The target is an Asp23/Gls24 family envelope stress response protein from Sulfobacillus harzensis, possibly a single domain of it: MPTIHIANDVIAEIAALAATEVEGVKGLAGGVASGLNDMLGRRSQSRGVRVDVEDRQVDLAVSLTVKYGVRIPEVAQKVQEHVKAQVERTTGLVVRTVDIHIQGVAFKTDEQADKQGG

The starting design is a 65-residue minibinder: MSEELLERLKKKAREELPPFKPGEGFGRRIFFDPKNFPEEIVEDTAEELFEFAKKNNVGVEIVAN

The two are predicted to dock like this:
Amino acid sequence: MPTIHIANDVIAEIAALAATEVEGVKGLAGGVASGLNDMLGRRSQSRGVRVDVEDRQVDLAVSLTVKYGVRIPEVAQKVQEHVKAQVERTTGLVVRTVDIHIQGVAFKTDEQADKQGG
Amino acid sequence: MSEELLERLKKKAREELPPFKPGEGFGRRIFFDPKNFPEEIVEDTAEELFEFAKKNNVGVEIVAN
Repeated sequence: MPTIHIANDVIAEIAALAATEVEGVKGLAGGVASGLNDMLGRRSQSRGVRVDVEDRQVDLAVSLTVKYGVRIPEVAQKVQEHVKAQVERTTGLVVRTVDIHIQGVAFKTDEQADKQGG
Repeated sequence: MSEELLERLKKKAREELPPFKPGEGFGRRIFFDPKNFPEEIVEDTAEELFEFAKKNNVGVEIVAN
């Protein structure tokens, strides 16, 4: 029987992408809520996701910042569900846990400094 | 962040939320770190999370350094 050779970095990347696809997620938290280290995005996608794999079961912990004004529990639940679904679909592993660490909220100025006043 | 506010939130979580029991089905926990939130919304945010946890039987913890 072939064993799973999916690197934890790949699982983390899948989870990070899935988390950022959820409406209300500003991004993954890689530390302080500064925009400088997050400008490229790709390093931020891998950072902030902890992966632990045992016996084809995966425990995930996702650290994220939410957009200003969102209902945080609803966003967190959607992230948990979407991350689980995307990781399982892509890797074939079973996701046992998805813990969400809400580490901050985007400031209103950041959201409204974009066009359209979002 | 006021240490009094933090201690009050942790005490409220212990008193109001059911004990989280790991290992049963799909694990869903939310850890709230208020350190990087504007202080004026921390209490409301925590209360929203507590109400959600009670209604949906989801683990919620307050984490702080």

The site combines a target strand, T97 to I102, with a helix running through I72 to K84 and the neighbouring loops. The binder pairs its first strand with the target strand and rests its second helix near target P73. Every structure and binding outcome here comes from computation, with nothing measured. Each trial is compared with the incumbent, the best design so far, and swaps always name binder residues.

What happens with F32→W/N36→F? The pair is expected to hurt. On the binder strand, W32 meets target I102 more fully than F32 does, but F36 in the following loop rests against target Q103 without asparagine's hydrogen bond to its backbone. That polar link may matter, though the swaps are not separated.

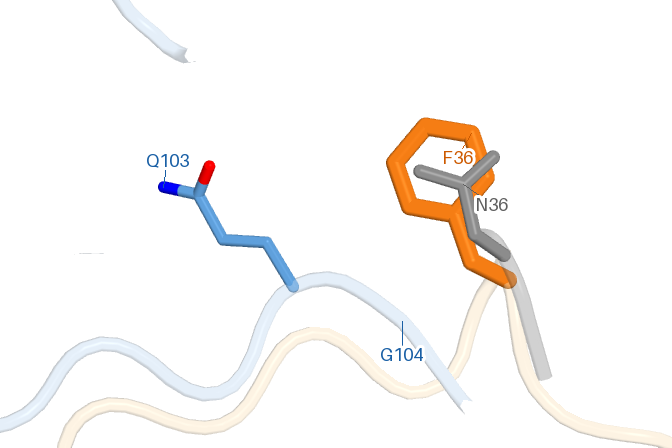
N36→F near target Q103 and G104, with the old side chain gray, the new one orange and target residues blue. These views use one predicted model apiece and draw its polar contacts as dashes; the description keeps to bonds found in a majority of the models.

How does R28→L fare? It is predicted to be tolerated, and the incumbent stays. This strand position extends its reach from target Q80 to Q77 and I100 as well. Binder G27 gains a backbone hydrogen bond to Q80 while R29 loses those to Q80 and D99, so the changes may cancel.

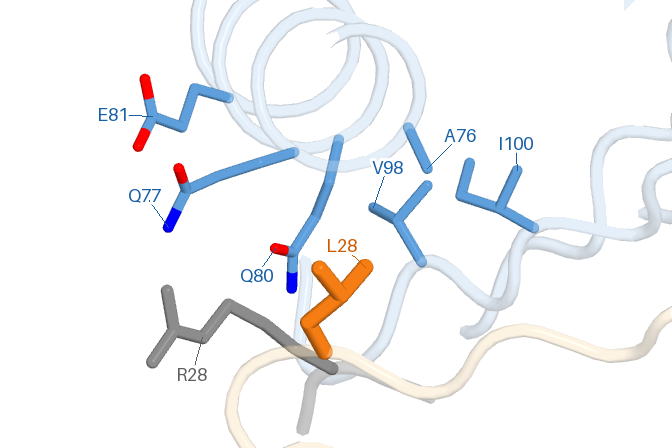
R28→L among target Q77, Q80 and I100.

What about F26→A/I30→V? The prediction is severely damaging, with no reliable bound arrangement. In the incumbent, loop residue F26 lies across target Q80, K84 and R96 to V98, and strand residue I30 touches A76. Both swaps remove hydrophobic bulk, and either could be responsible.

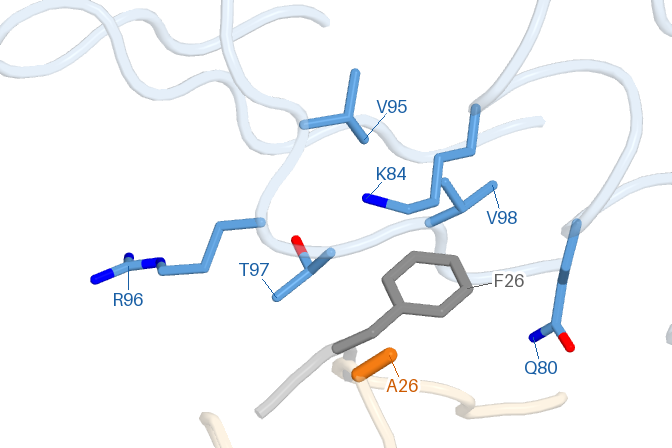
F26→A beside target Q80, K84 and R96 to V98.

What does R29→V do? It is expected to hurt. Arginine forms a salt bridge with target D99 and backbone hydrogen bonds with Q80, D99 and I100, whereas valine only grazes them. Binder G27 also loses its pairing with target R96 and V98, suggesting that R29 steadies this end of the strand.

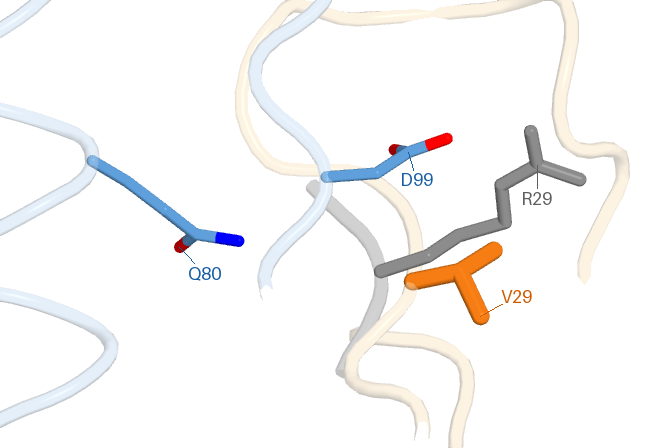
R29→V next to target Q80 and D99.

And R29→K/E48→K? These swaps are predicted to be damaging. Lysine at 29 keeps the backbone bonds to target Q80 and I100 but, despite its charge, misses D99. On the second helix, K48 gives up glutamate's salt bridge to target R71. Losing either charge pair could explain the result.

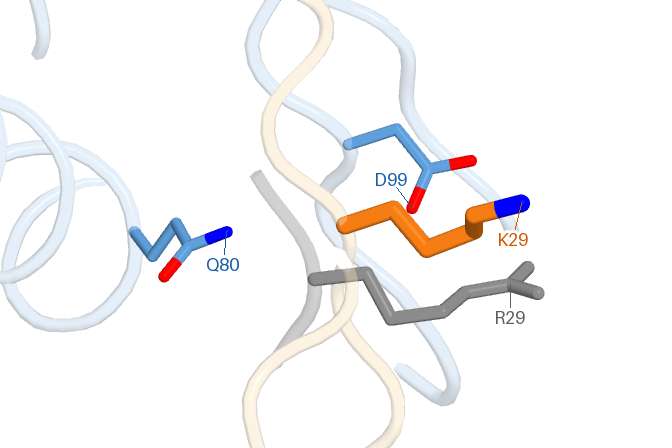
R29→K with target Q80 and D99.

Does D33→I change things? It is expected to make little difference, leaving the incumbent in place. The backbone pairing with target I102 survives, and isoleucine adds contact with I102 and Q103. Extra packing at this end of the strand is apparently not enough by itself.

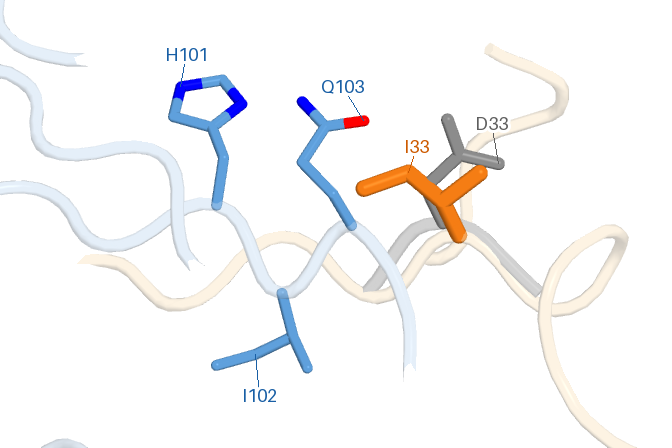
D33→I alongside target H101, I102 and Q103.

Where does R28→S/N36→Q lead? Together they are expected to hurt. Serine leaves target Q80 to hydrogen-bond with the V98 backbone, while binder G27 loses its pairing with R96 and V98. The longer glutamine touches target Q103 but misses its backbone. Both replacements of N36 thus lose that bond, though neither is tested alone.

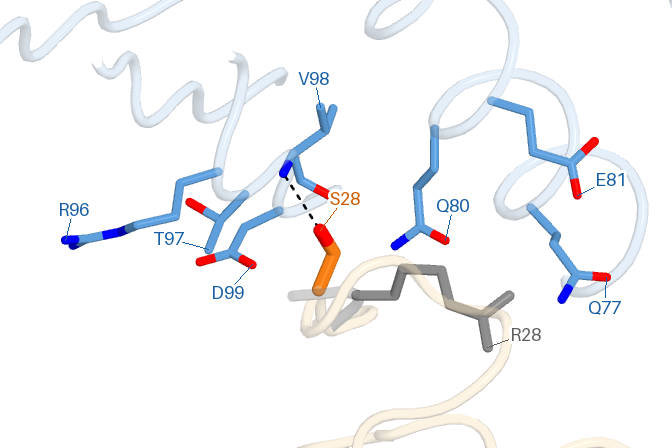
R28→S near target Q80 and V98.

What comes of D33→Q? This swap is predicted to be tolerated, without displacing the incumbent. The backbone bond to target I102 holds, although binder P38 slips off target V105. Aspartate's negative charge seems dispensable here.

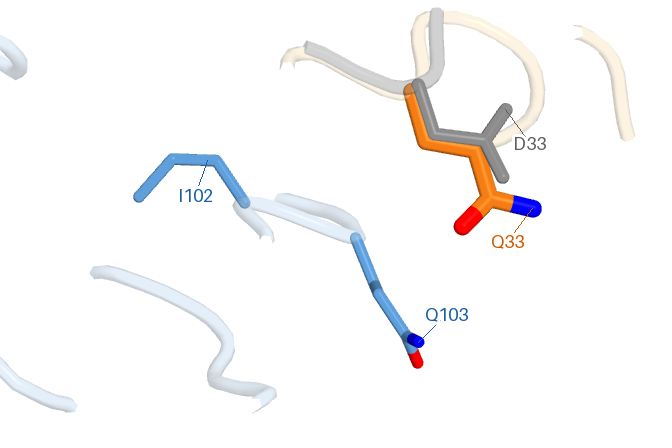
D33→Q beside target I102 and Q103.

How about F26→I/F37→I? The pair is expected to hurt badly, and no convincing complex emerges. The original rings flank the binder strand, F26 near target K84 and V98, and F37 against I72, I102, G104 and V105. Isoleucine is hydrophobic too, so size or flat shape may matter at one or both sites.

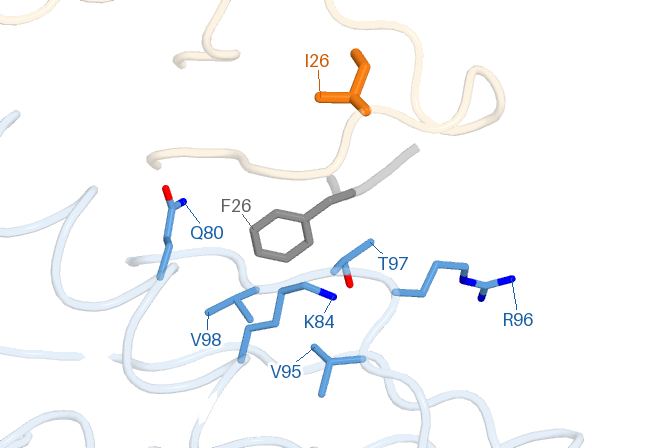
F26→I, laid onto the earlier design's pose, near target Q80, K84 and V98.

What follows from R29→E? The swap is predicted to be highly damaging, leaving the binder's placement uncertain. A negative side chain replaces the partner of negative target D99. Repulsion plausibly explains why this fares worse than neutral valine.

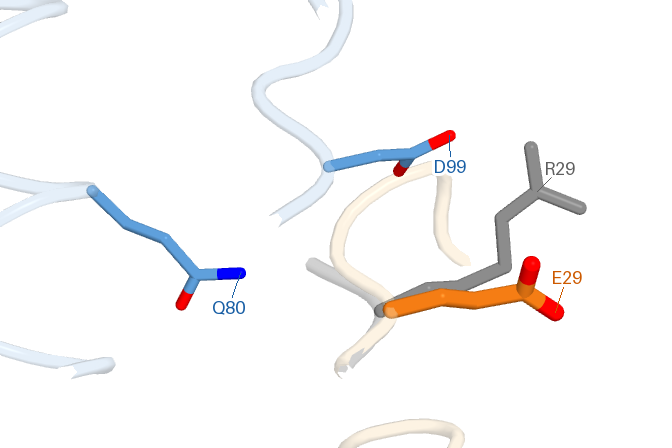
R29→E with target Q80 and D99.

What is the effect of F52→V? It is expected to be about neutral, so the incumbent remains. The smaller residue on the second helix keeps contact with target P73 and lets go of Q77. This ring appears to contribute little that valine cannot.

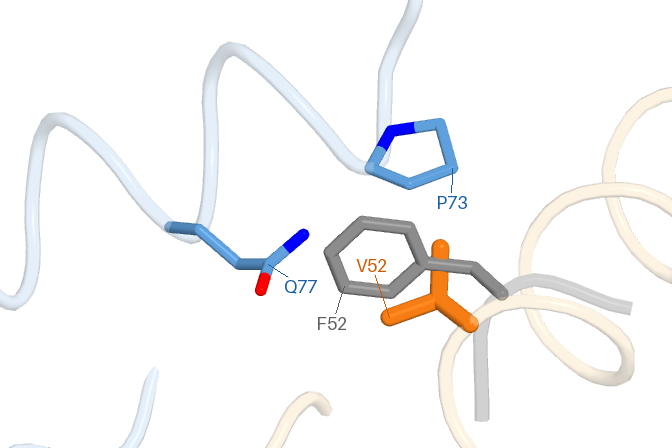
F52→V beside target P73 and Q77.

What do L6→V/D33→Y bring? They are predicted to be advantageous, and this design becomes the incumbent. Tyrosine keeps the backbone pairing with target I102, lies against H101 and Q103, and hydrogen-bonds to H101. Binder N36 also settles against Q103. Position 6, on the first helix, has no lasting target contact, so tyrosine is the likelier contributor, although no trial isolates it.

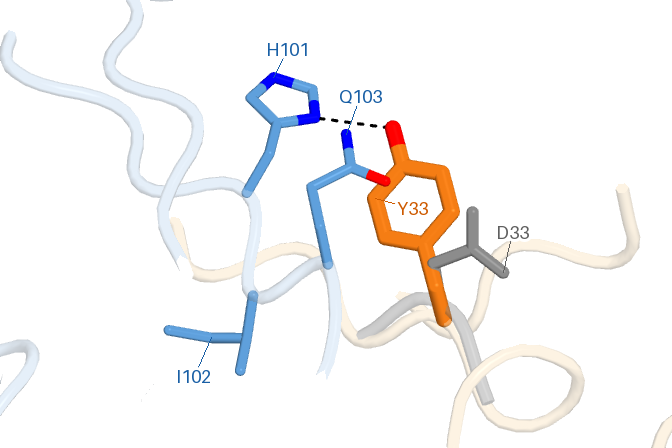
D33→Y alongside target H101, I102 and Q103.

How does F31→P/Y33→H turn out? A large loss is predicted, as the pair is expected to hurt enough that no dependable pose remains. F31 normally covers target D99 and H101 and pairs through its backbone with I100 and I102. Proline lacks the amide hydrogen such pairing needs, but histidine may also fail to replace tyrosine's contacts.

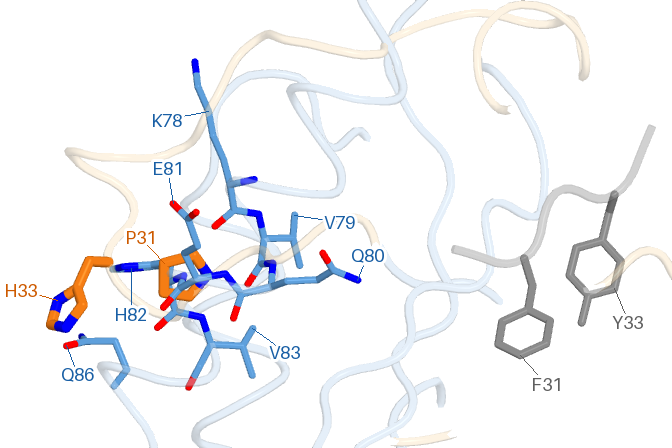
F31→P/Y33→H, laid onto the earlier design's pose, with target K78 to V83 and Q86 drawn.

What of R29→Y/E48→V? This combination is predicted to be very damaging, with no trustworthy placement. Tyrosine cannot form arginine's salt bridge to target D99. E48 only touches target P73 in this incumbent, but valine, which suits helices poorly, could share the blame.

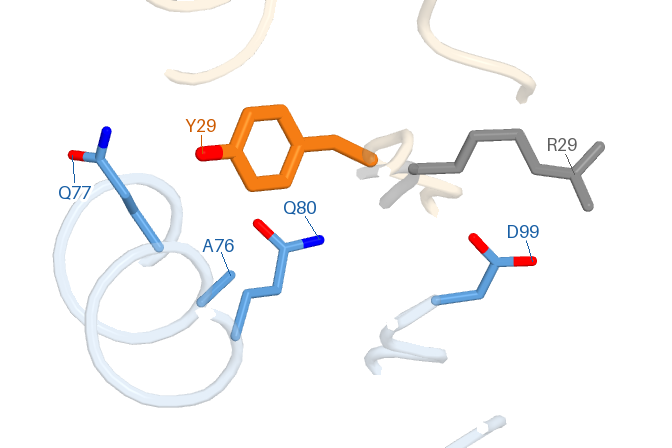
R29→Y, laid onto the earlier design's pose, near target Q80 and D99.

And if the swaps are F26→V/F31→T? They are expected to hurt. Valine keeps only a glancing contact with target R96 from phenylalanine's broad patch. Threonine preserves the pairing with target I100 and I102 and hydrogen-bonds to D99, yet binder Y33 loses its backbone bond to I102. Every smaller residue tried at 26 accompanies a setback, always alongside another swap.

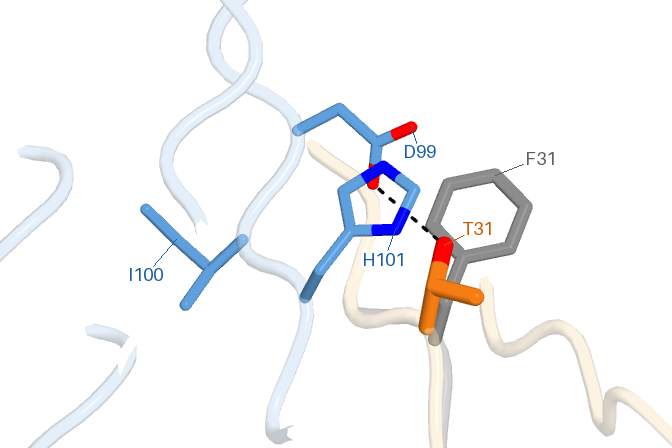
F31→T against target D99, I100 and H101.

What does Y33→F yield? It is expected to hurt severely, and the bound arrangement becomes unreliable. The swap removes only the hydroxyl, the likely partner of target H101. That bond may position the ring, but earlier designs dock with aspartate, isoleucine or glutamine here, so the contacts do not explain so large a drop.

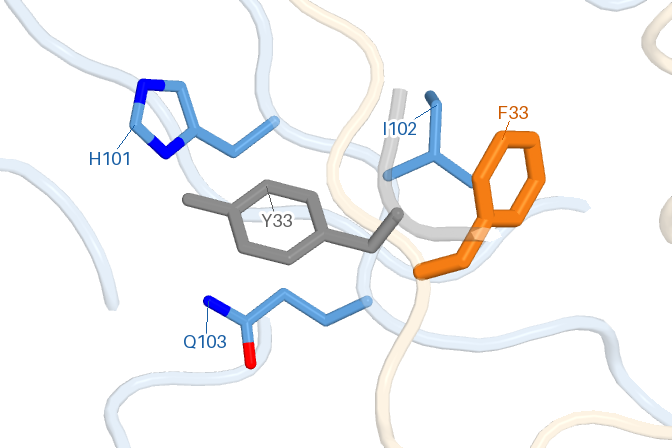
Y33→F beside target H101, I102 and Q103.

How does M1→S play out? It is predicted to be advantageous and is carried forward. Neither residue at the binder's N-terminus holds a contact with the target, so the interface offers no direct explanation.

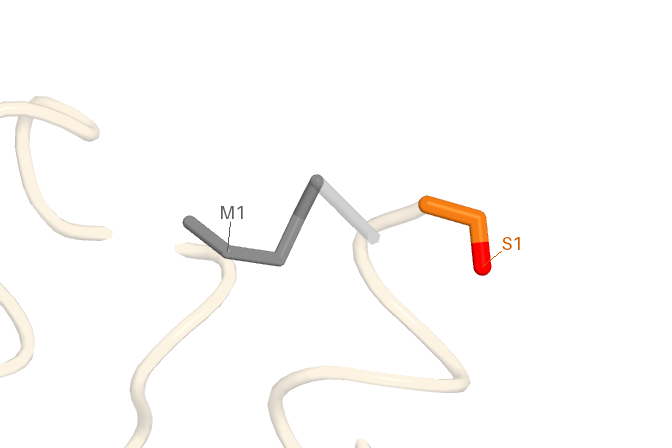
M1→S, with the old binder laid onto the new pose and no target residue close enough to draw.

The best design overall carries M1→S/L6→V/D33→Y and is predicted to be far better than the start, with a confidently modelled interface: SSEELVERLKKKAREELPPFKPGEGFGRRIFFYPKNFPEEIVEDTAEELFEFAKKNNVGVEIVAN

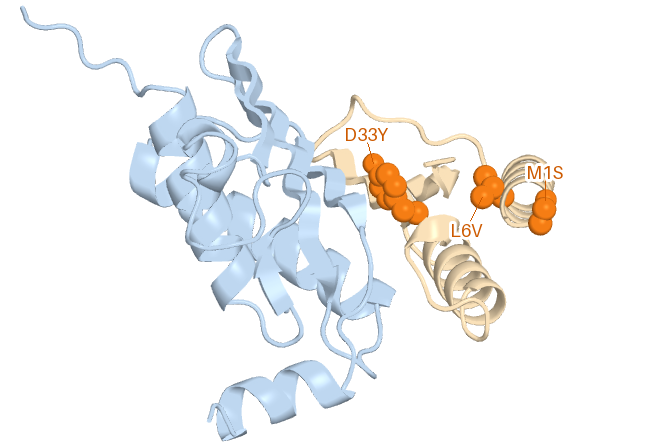
The final complex, with the target pale blue, the binder pale orange and side chains that differ from the start as orange spheres.

So what does this target want? The predictions favor a binder strand whose backbone pairs with target R96, V98, I100 and I102 through positions 27, 29, 31 and 33. They favor arginine at 29, facing target D99, and tyrosine at 33, offering a ring and a hydroxyl to target H101. On the less direct evidence of paired swaps, they also favor phenylalanines at 26, 31 and 37, asparagine at 36 for the target Q103 backbone, and glutamate at 48 near target R71. There is room for leucine at 28 or valine at 52. The changes to avoid are negative charge at 29, phenylalanine at 33 and, probably, proline in the paired strand or smaller side chains in place of the rings that flank it.